User: How can a nanobody grip a site that mixes greasy side chains, acidic groups and exposed backbone? The target is an RNA-binding S4 domain-containing protein from Negativicutes.

Target sequence: MEDIAISTPSINLDQLLKWAGIIDTGGQIIPMLEDSMIKLNGNVVSERRKKIYPGDVIEIDGVGKYKVIPE

Starting nanobody: EVQLVESGGGLVQAGGSLRLSCVASGITLGDFIQAWYRQPPGNERDWVATIKGEILLYADSVKGRFTVSRDNAKNTLYLQMNSLEPEDTATYYCWDRRNDIWGQGTLVTVSS

In silico complex, binder last:
Amino acid sequence: MEDIAISTPSINLDQLLKWAGIIDTGGQIIPMLEDSMIKLNGNVVSERRKKIYPGDVIEIDGVGKYKVIPE
Amino acid sequence: EVQLVESGGGLVQAGGSLRLSCVASGITLGDFIQAWYRQPPGNERDWVATIKGEILLYADSVKGRFTVSRDNAKNTLYLQMNSLEPEDTATYYCWDRRNDIWGQGTLVTVSS
Repeated sequence: MEDIAISTPSINLDQLLKWAGIIDTGGQIIPMLEDSMIKLNGNVVSERRKKIYPGDVIEIDGVGKYKVIPE
Repeated sequence: EVQLVESGGGLVQAGGSLRLSCVASGITLGDFIQAWYRQPPGNERDWVATIKGEILLYADSVKGRFTVSRDNAKNTLYLQMNSLEPEDTATYYCWDRRNDIWGQGTLVTVSS
């Protein structure tokens, strides 16, 4: 499980994946969400701009598992 | 028997190119999730690229240099590797998410 550090109190899911280098543009998340590829703390997420906080765990099918941490 | 078999690895000089193949038998790859991972000598397995239908995702370290693709008629997953660097040296594995199976791996060595 890899760490993704954020310097803000929260970050939208699409921006988190862009920041982590998993996607190049925020819009790339849309087909991933439609295919239920992304879990937040074990639950499938469908909201592109879901707020993510330090301590949250993101799991992406076919990619990896990431823990969000403060900078 | 269900299996994934990688091929196309070898010794290549920095700046060179290789194309890896992953042939599936006993299963159909289809539009489902497949991925390439790599394990550098003495290190953990790292994610490289993922394909699902038209979704293509790449690790930052390989963006712009590697391209994942799938030929469903040949039931084969590909990884085109261009502009190879010594840090790309690793055993490369293909993975099929639906059946949770891995290939045996193919070694890529990039010399400086």

Model: It must cover the nonpolar surface while giving buried polar groups partners. All structures and outcomes here are computed, with binding judged by scoring predicted interfaces, so nothing is measured. Numbering is sequential along each chain, not by an antibody scheme. Each trial mutates the baseline, the best nanobody so far.

User: The first trial is I55Y, in CDR2, where isoleucine rests against the target's Pro31 and Met32. What happens?

Model: The modelled interaction gets weaker, and no reliable pose emerges. Tyrosine may be too bulky for this nonpolar stretch of helix.

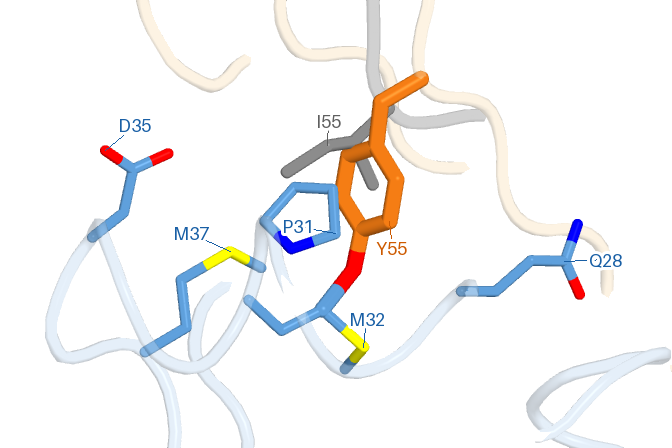
I55Y near the target's Pro31 and Met32, with the old side chain gray, the new one orange and target residues blue. Here and below, any dashes link polar atoms that lie close in one sampled model; the discussion ignores those that don't recur across predictions.

User: What about I55V/L56Q? Neighboring Leu56 has no steady target contact.

Model: It is inferior by the score, and its placement is uncertain. Valine may not reach the helix, though the glutamine could also be responsible.

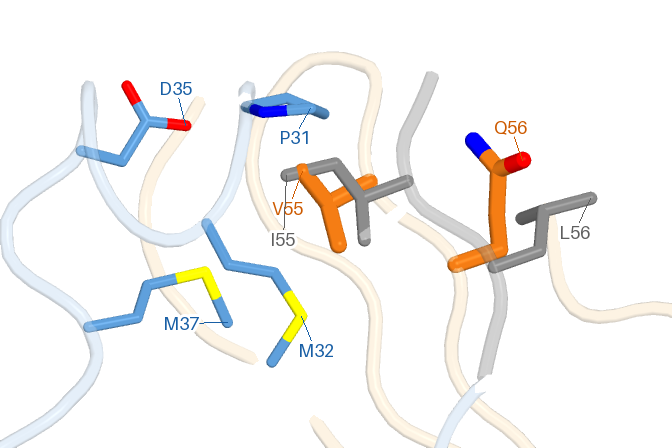
I55V/L56Q with the target's Pro31 and Met32.

User: K52A/I55L also changes CDR2's Lys52, which touches the target's Met37 and forms a salt bridge with its Asp35.

Model: The modelled interaction weakens, with no dependable pose. Alanine offers neither lysine's reach nor its charge, a plausible cost that cannot be separated from leucine's effect.

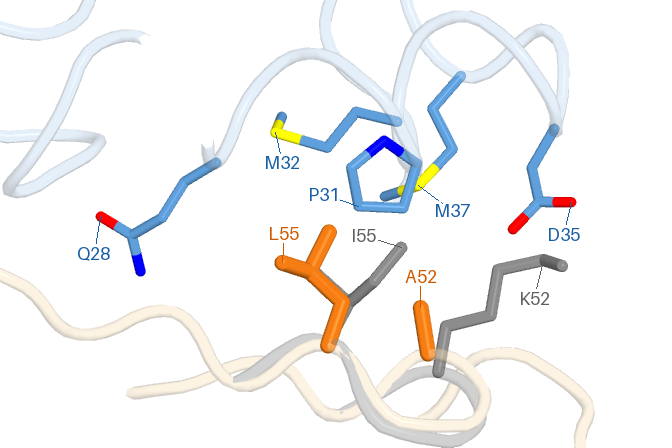
K52A/I55L, laid onto the earlier pose, near the target's Met32, Asp35 and Met37.

User: F32G/N99A changes Phe32 in CDR1 and Asn99 in CDR3. Neither touches the target steadily.

Model: This design is far superior by the score and becomes the baseline. The new residues make no steady contact either, but the binder's Ala35 and Tyr37 now meet the target's Gly62, Tyr37 through a backbone hydrogen bond. Some contacts disappear, including the binder's Ile33 with the target's Asp61. The loops may settle differently, though neither mutation can be credited alone.

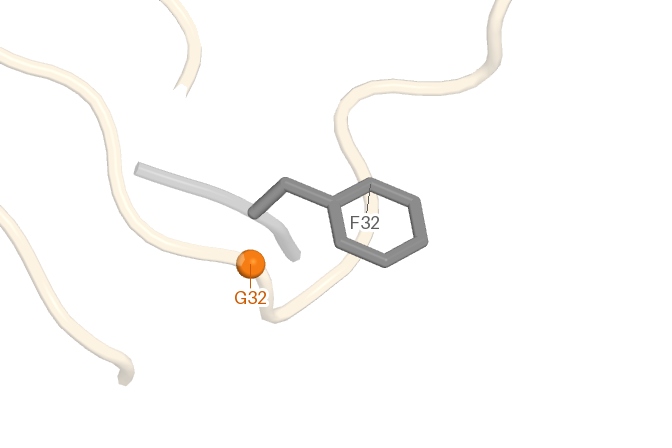
F32G, with no target residue close enough to draw.

User: Ile33, in CDR1, now lies against the target's Met37. How does I33E fare?

Model: The modelled interaction gets much weaker, and the pose is unreliable. Glutamate probably suits neither that greasy methionine nor the target's nearby acids.

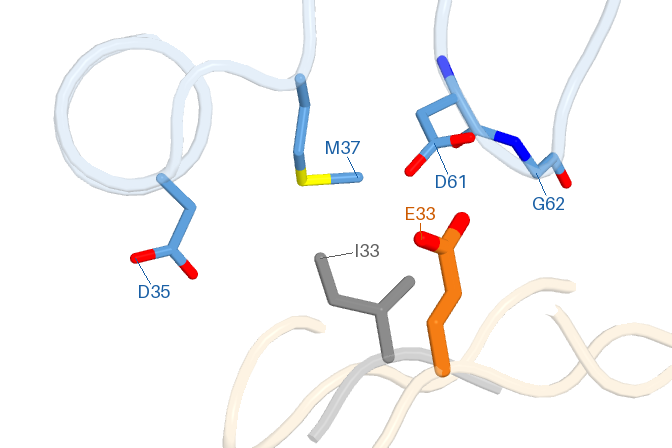
I33E near the target's Asp35, Met37 and Asp61.

User: Next is I55L/R97L. Ile55 touches the target's Pro31. Arg97, in CDR3, forms salt bridges with the target's Asp35 and Asp61 and hydrogen bonds to the backbone of its Asp35 and Ser36.

Model: By the score, it is far inferior. Leu55 spreads across the target's Gln28, Pro31 and Met32, but Leu97 merely leans on Asp61. Losing arginine's polar network is the likelier cause.

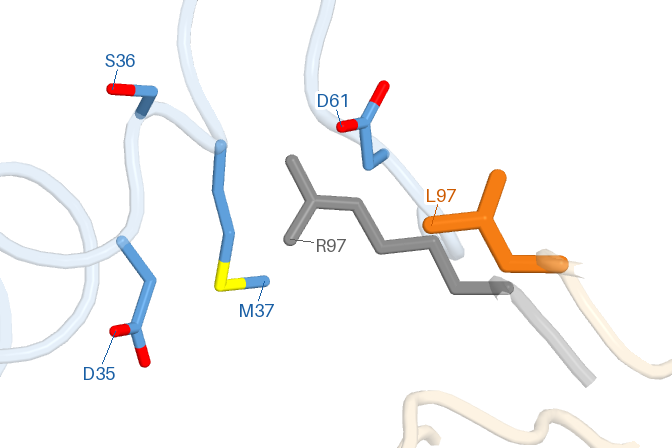
R97L with the target's Asp35, Ser36 and Asp61.

User: And I55R/L56Y? Ile55 still meets the target's Pro31, while Leu56 just grazes its Gln28.

Model: A much weaker modelled interaction results, without a trustworthy pose. Charge beside the proline or the pair's added bulk could be responsible.

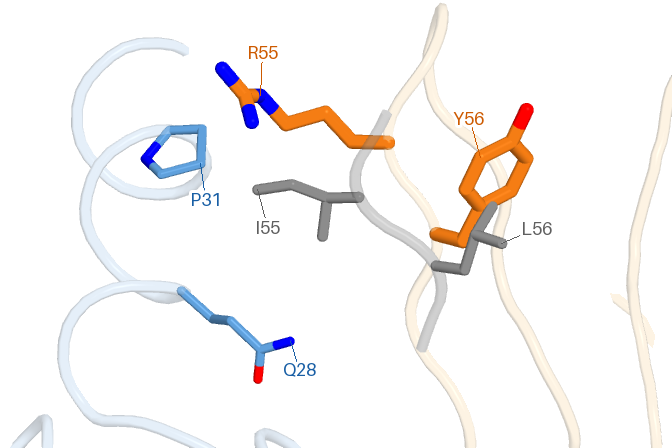
I55R/L56Y near the target's Gln28 and Pro31.

User: T50Y/R97N replaces that acid-bridging arginine along with CDR2's Thr50, which hydrogen bonds to the backbone of the target's Gly62.

Model: The variant is far inferior by the score and cannot be placed confidently. Asparagine is short and neutral, while tyrosine may not fit where threonine does.

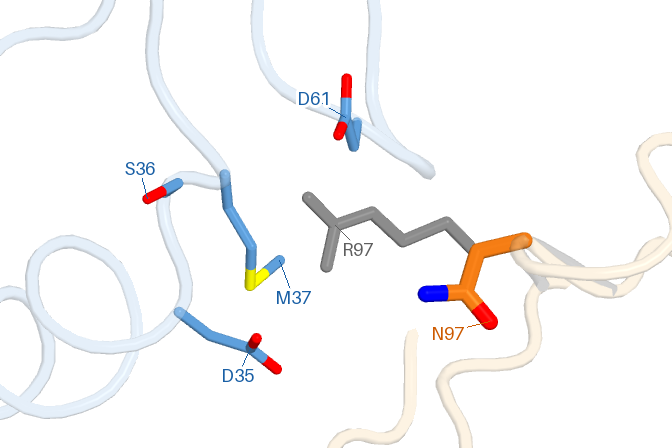
R97N, laid onto the earlier pose, near the target's Asp35 and Asp61.

User: What about L57R/Y58M, in CDR2? Leu57 nestles against the target's Ile23 and Met32, and Tyr58 brushes its Gly21.

Model: The modelled interaction weakens sharply, leaving the pose uncertain. Arginine would bring charge into a hydrophobic patch, although the methionine may contribute too.

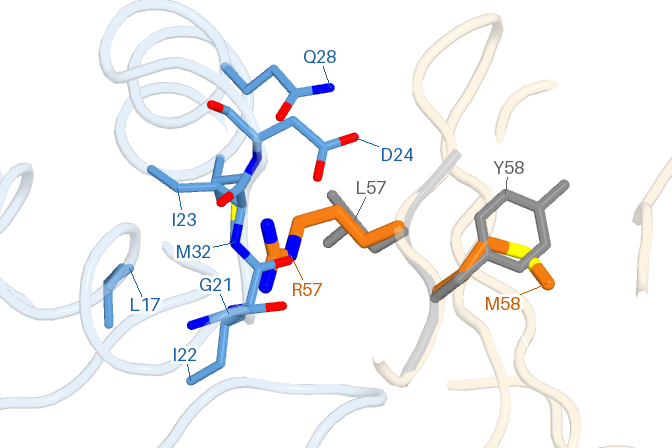
L57R/Y58M, laid onto the earlier pose, near the target's Gly21, Ile23 and Met32.

User: In T50I/K52R, the threonine bonded to the target's Gly62 changes, as does the lysine touching its Pro31, Asp35 and Met37.

Model: This is far inferior by the score, with no convincing pose. Arginine preserves the charge but is larger, and isoleucine lacks threonine's hydroxyl. Either could matter.

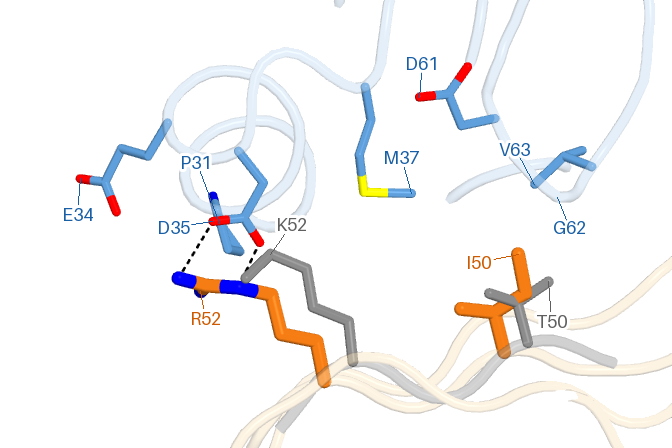
T50I/K52R near the target's Asp35, Met37 and Gly62.

User: L57F changes only the leucine against the target's Ile23 and Met32. What follows?

Model: The modelled interaction gets much weaker, and no pose is dependable. Phenylalanine is hydrophobic too, so this spot probably selects for size and shape.

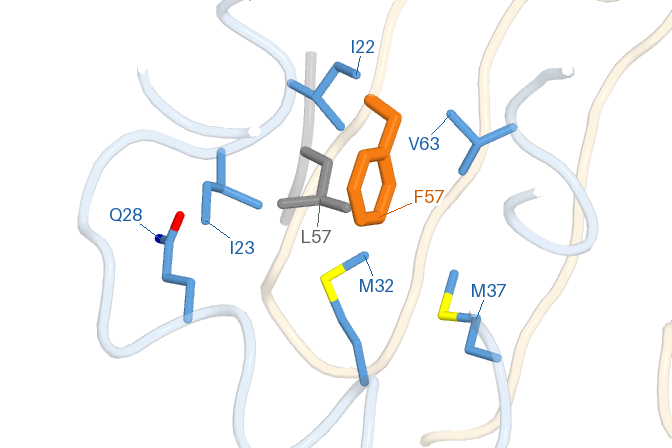
L57F with the target's Ile23 and Met32.

User: K52W/R97Y puts aromatics in place of the lysine and arginine that both pair with the target's Asp35.

Model: It comes out far inferior by the score, its placement unresolved. Removing both positive charges may leave the target's acids poorly partnered, and the rings may crowd the site.

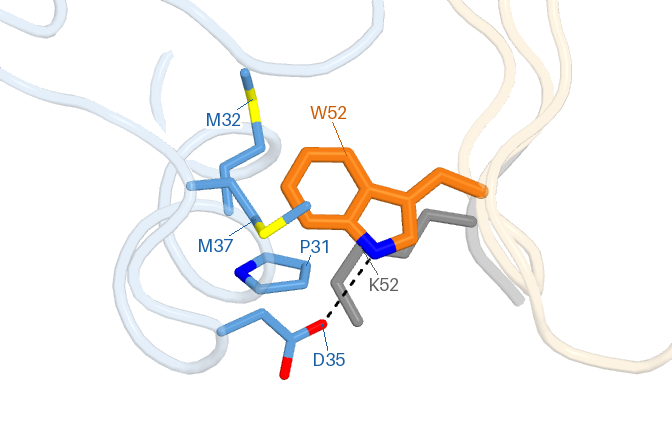
K52W near the target's Pro31, Asp35 and Met37.

User: How about K52Y/I55L? Lys52 contacts the target's Pro31, Asp35 and Met37, and Ile55 its Pro31.

Model: The modelled interaction gets stronger, and both mutations enter the baseline. Tyr52 covers the same residues without the salt bridge, while Leu55 reaches the target's Gln28 and Met32. The binder's Tyr37 loses its hydrogen bond to the target's Gly62. Better coverage of the helix may explain the gain, with Arg97 still there to balance the acids, but neither mutation is isolated.

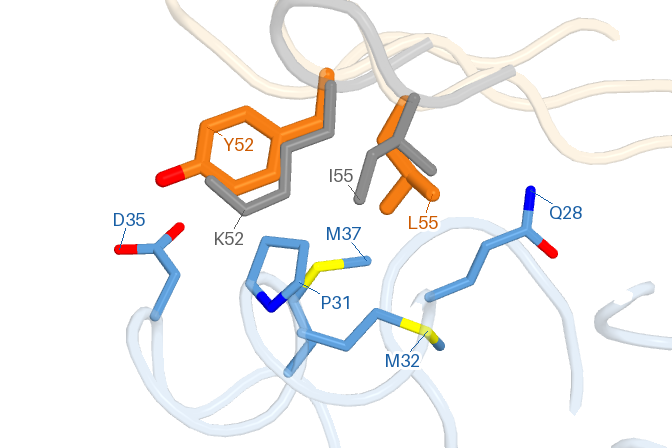
K52Y/I55L with the target's Gln28, Pro31, Met32, Asp35 and Met37.

User: I33L swaps the isoleucine against the target's Met37 for its isomer. Does that matter?

Model: It is superior by the score and is carried forward. Leu33 keeps that contact, while some others lapse, including the binder's Tyr52 with the target's Pro31. The contacts don't explain the gain, though leucine's branching may fit better.

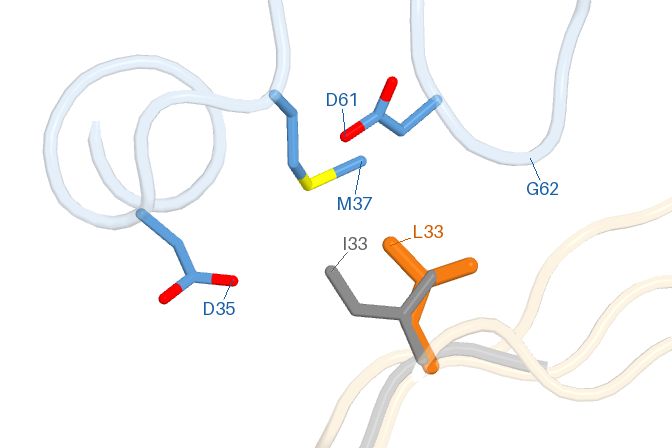
I33L near the target's Met37 and Asp61.

User: And L33M, replacing that leucine beside the target's Met37?

Model: The modelled interaction gets weaker, although Met33 retains the contact and also reaches the target's Asp61. A more flexible chain may cost more to hold in place.

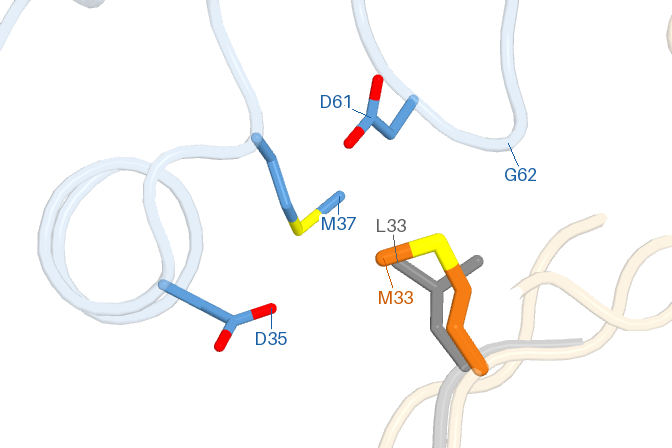
L33M with the target's Met37 and Asp61.

User: R97I changes only the arginine, which bridges the target's Asp35 and Asp61 and bonds to the backbone of Asp35.

Model: The result is far inferior by the score. Ile97 still touches Asp61, but the salt bridges and hydrogen bond vanish, and contacts gained elsewhere don't compensate. This single mutation suggests that arginine's polar interactions are central.

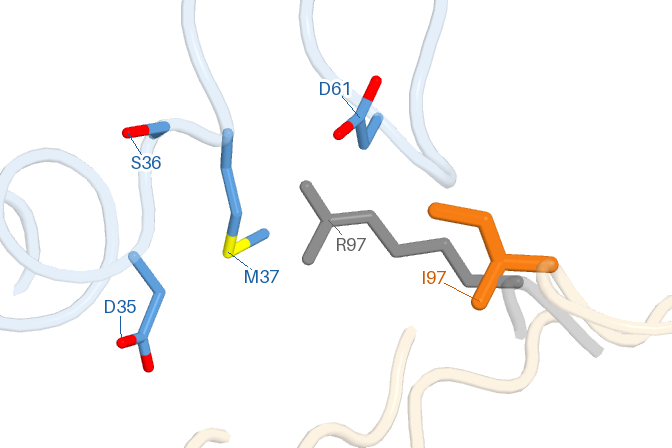
R97I near the target's Asp35 and Asp61.

User: Which design is best overall?

Model: The one carrying F32G/I33L/K52Y/I55L/N99A. Its modelled interaction is much stronger than the starting design's, and its interface is confidently predicted.

Final sequence: EVQLVESGGGLVQAGGSLRLSCVASGITLGDGLQAWYRQPPGNERDWVATIYGELLLYADSVKGRFTVSRDNAKNTLYLQMNSLEPEDTATYYCWDRRADIWGQGTLVTVSS

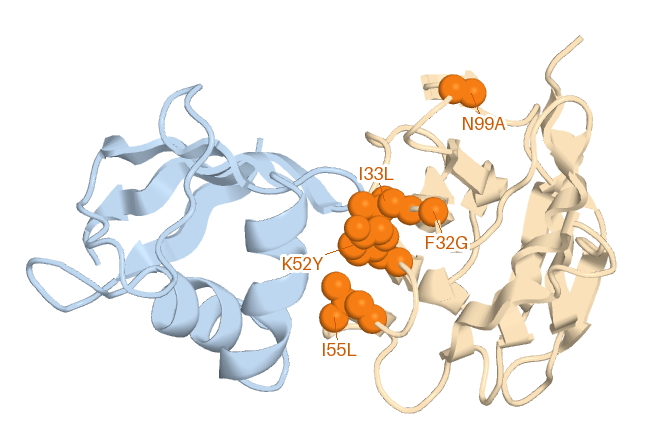
The final complex, target pale blue and binder pale orange, with side chains that differ from the start as orange spheres.

User: So what does this target want from a binder?

Model: The predictions favor arginine at binder position 97, between the target's Asp35 and Asp61. They favor leucines over the nonpolar surface: position 33 against the target's Met37, 55 against its Gln28, Pro31 and Met32, and 57 against its Ile23 and Met32. Leu55 helps only as part of a pair with Tyr52, which in the final model covers the target's Met37 and hydrogen bonds to its Asp35. Gly32 and Ala99 are likewise favored as a pair, without steady contacts of their own.

The binder's Tyr37, Trp47 and Thr50 supply hydrogen bonds to the target's backbone around Gly62, and the binder's Lys63 pairs with the target's Asp24, though none of these is varied alone.

The predictions argue against replacing Arg97 with a neutral residue, putting glutamate or methionine at 33, or placing tyrosine at 55 or phenylalanine at 57. Designs with arginine at 55 or 57, or with Thr50 replaced, also fare badly, though only in combination with other mutations.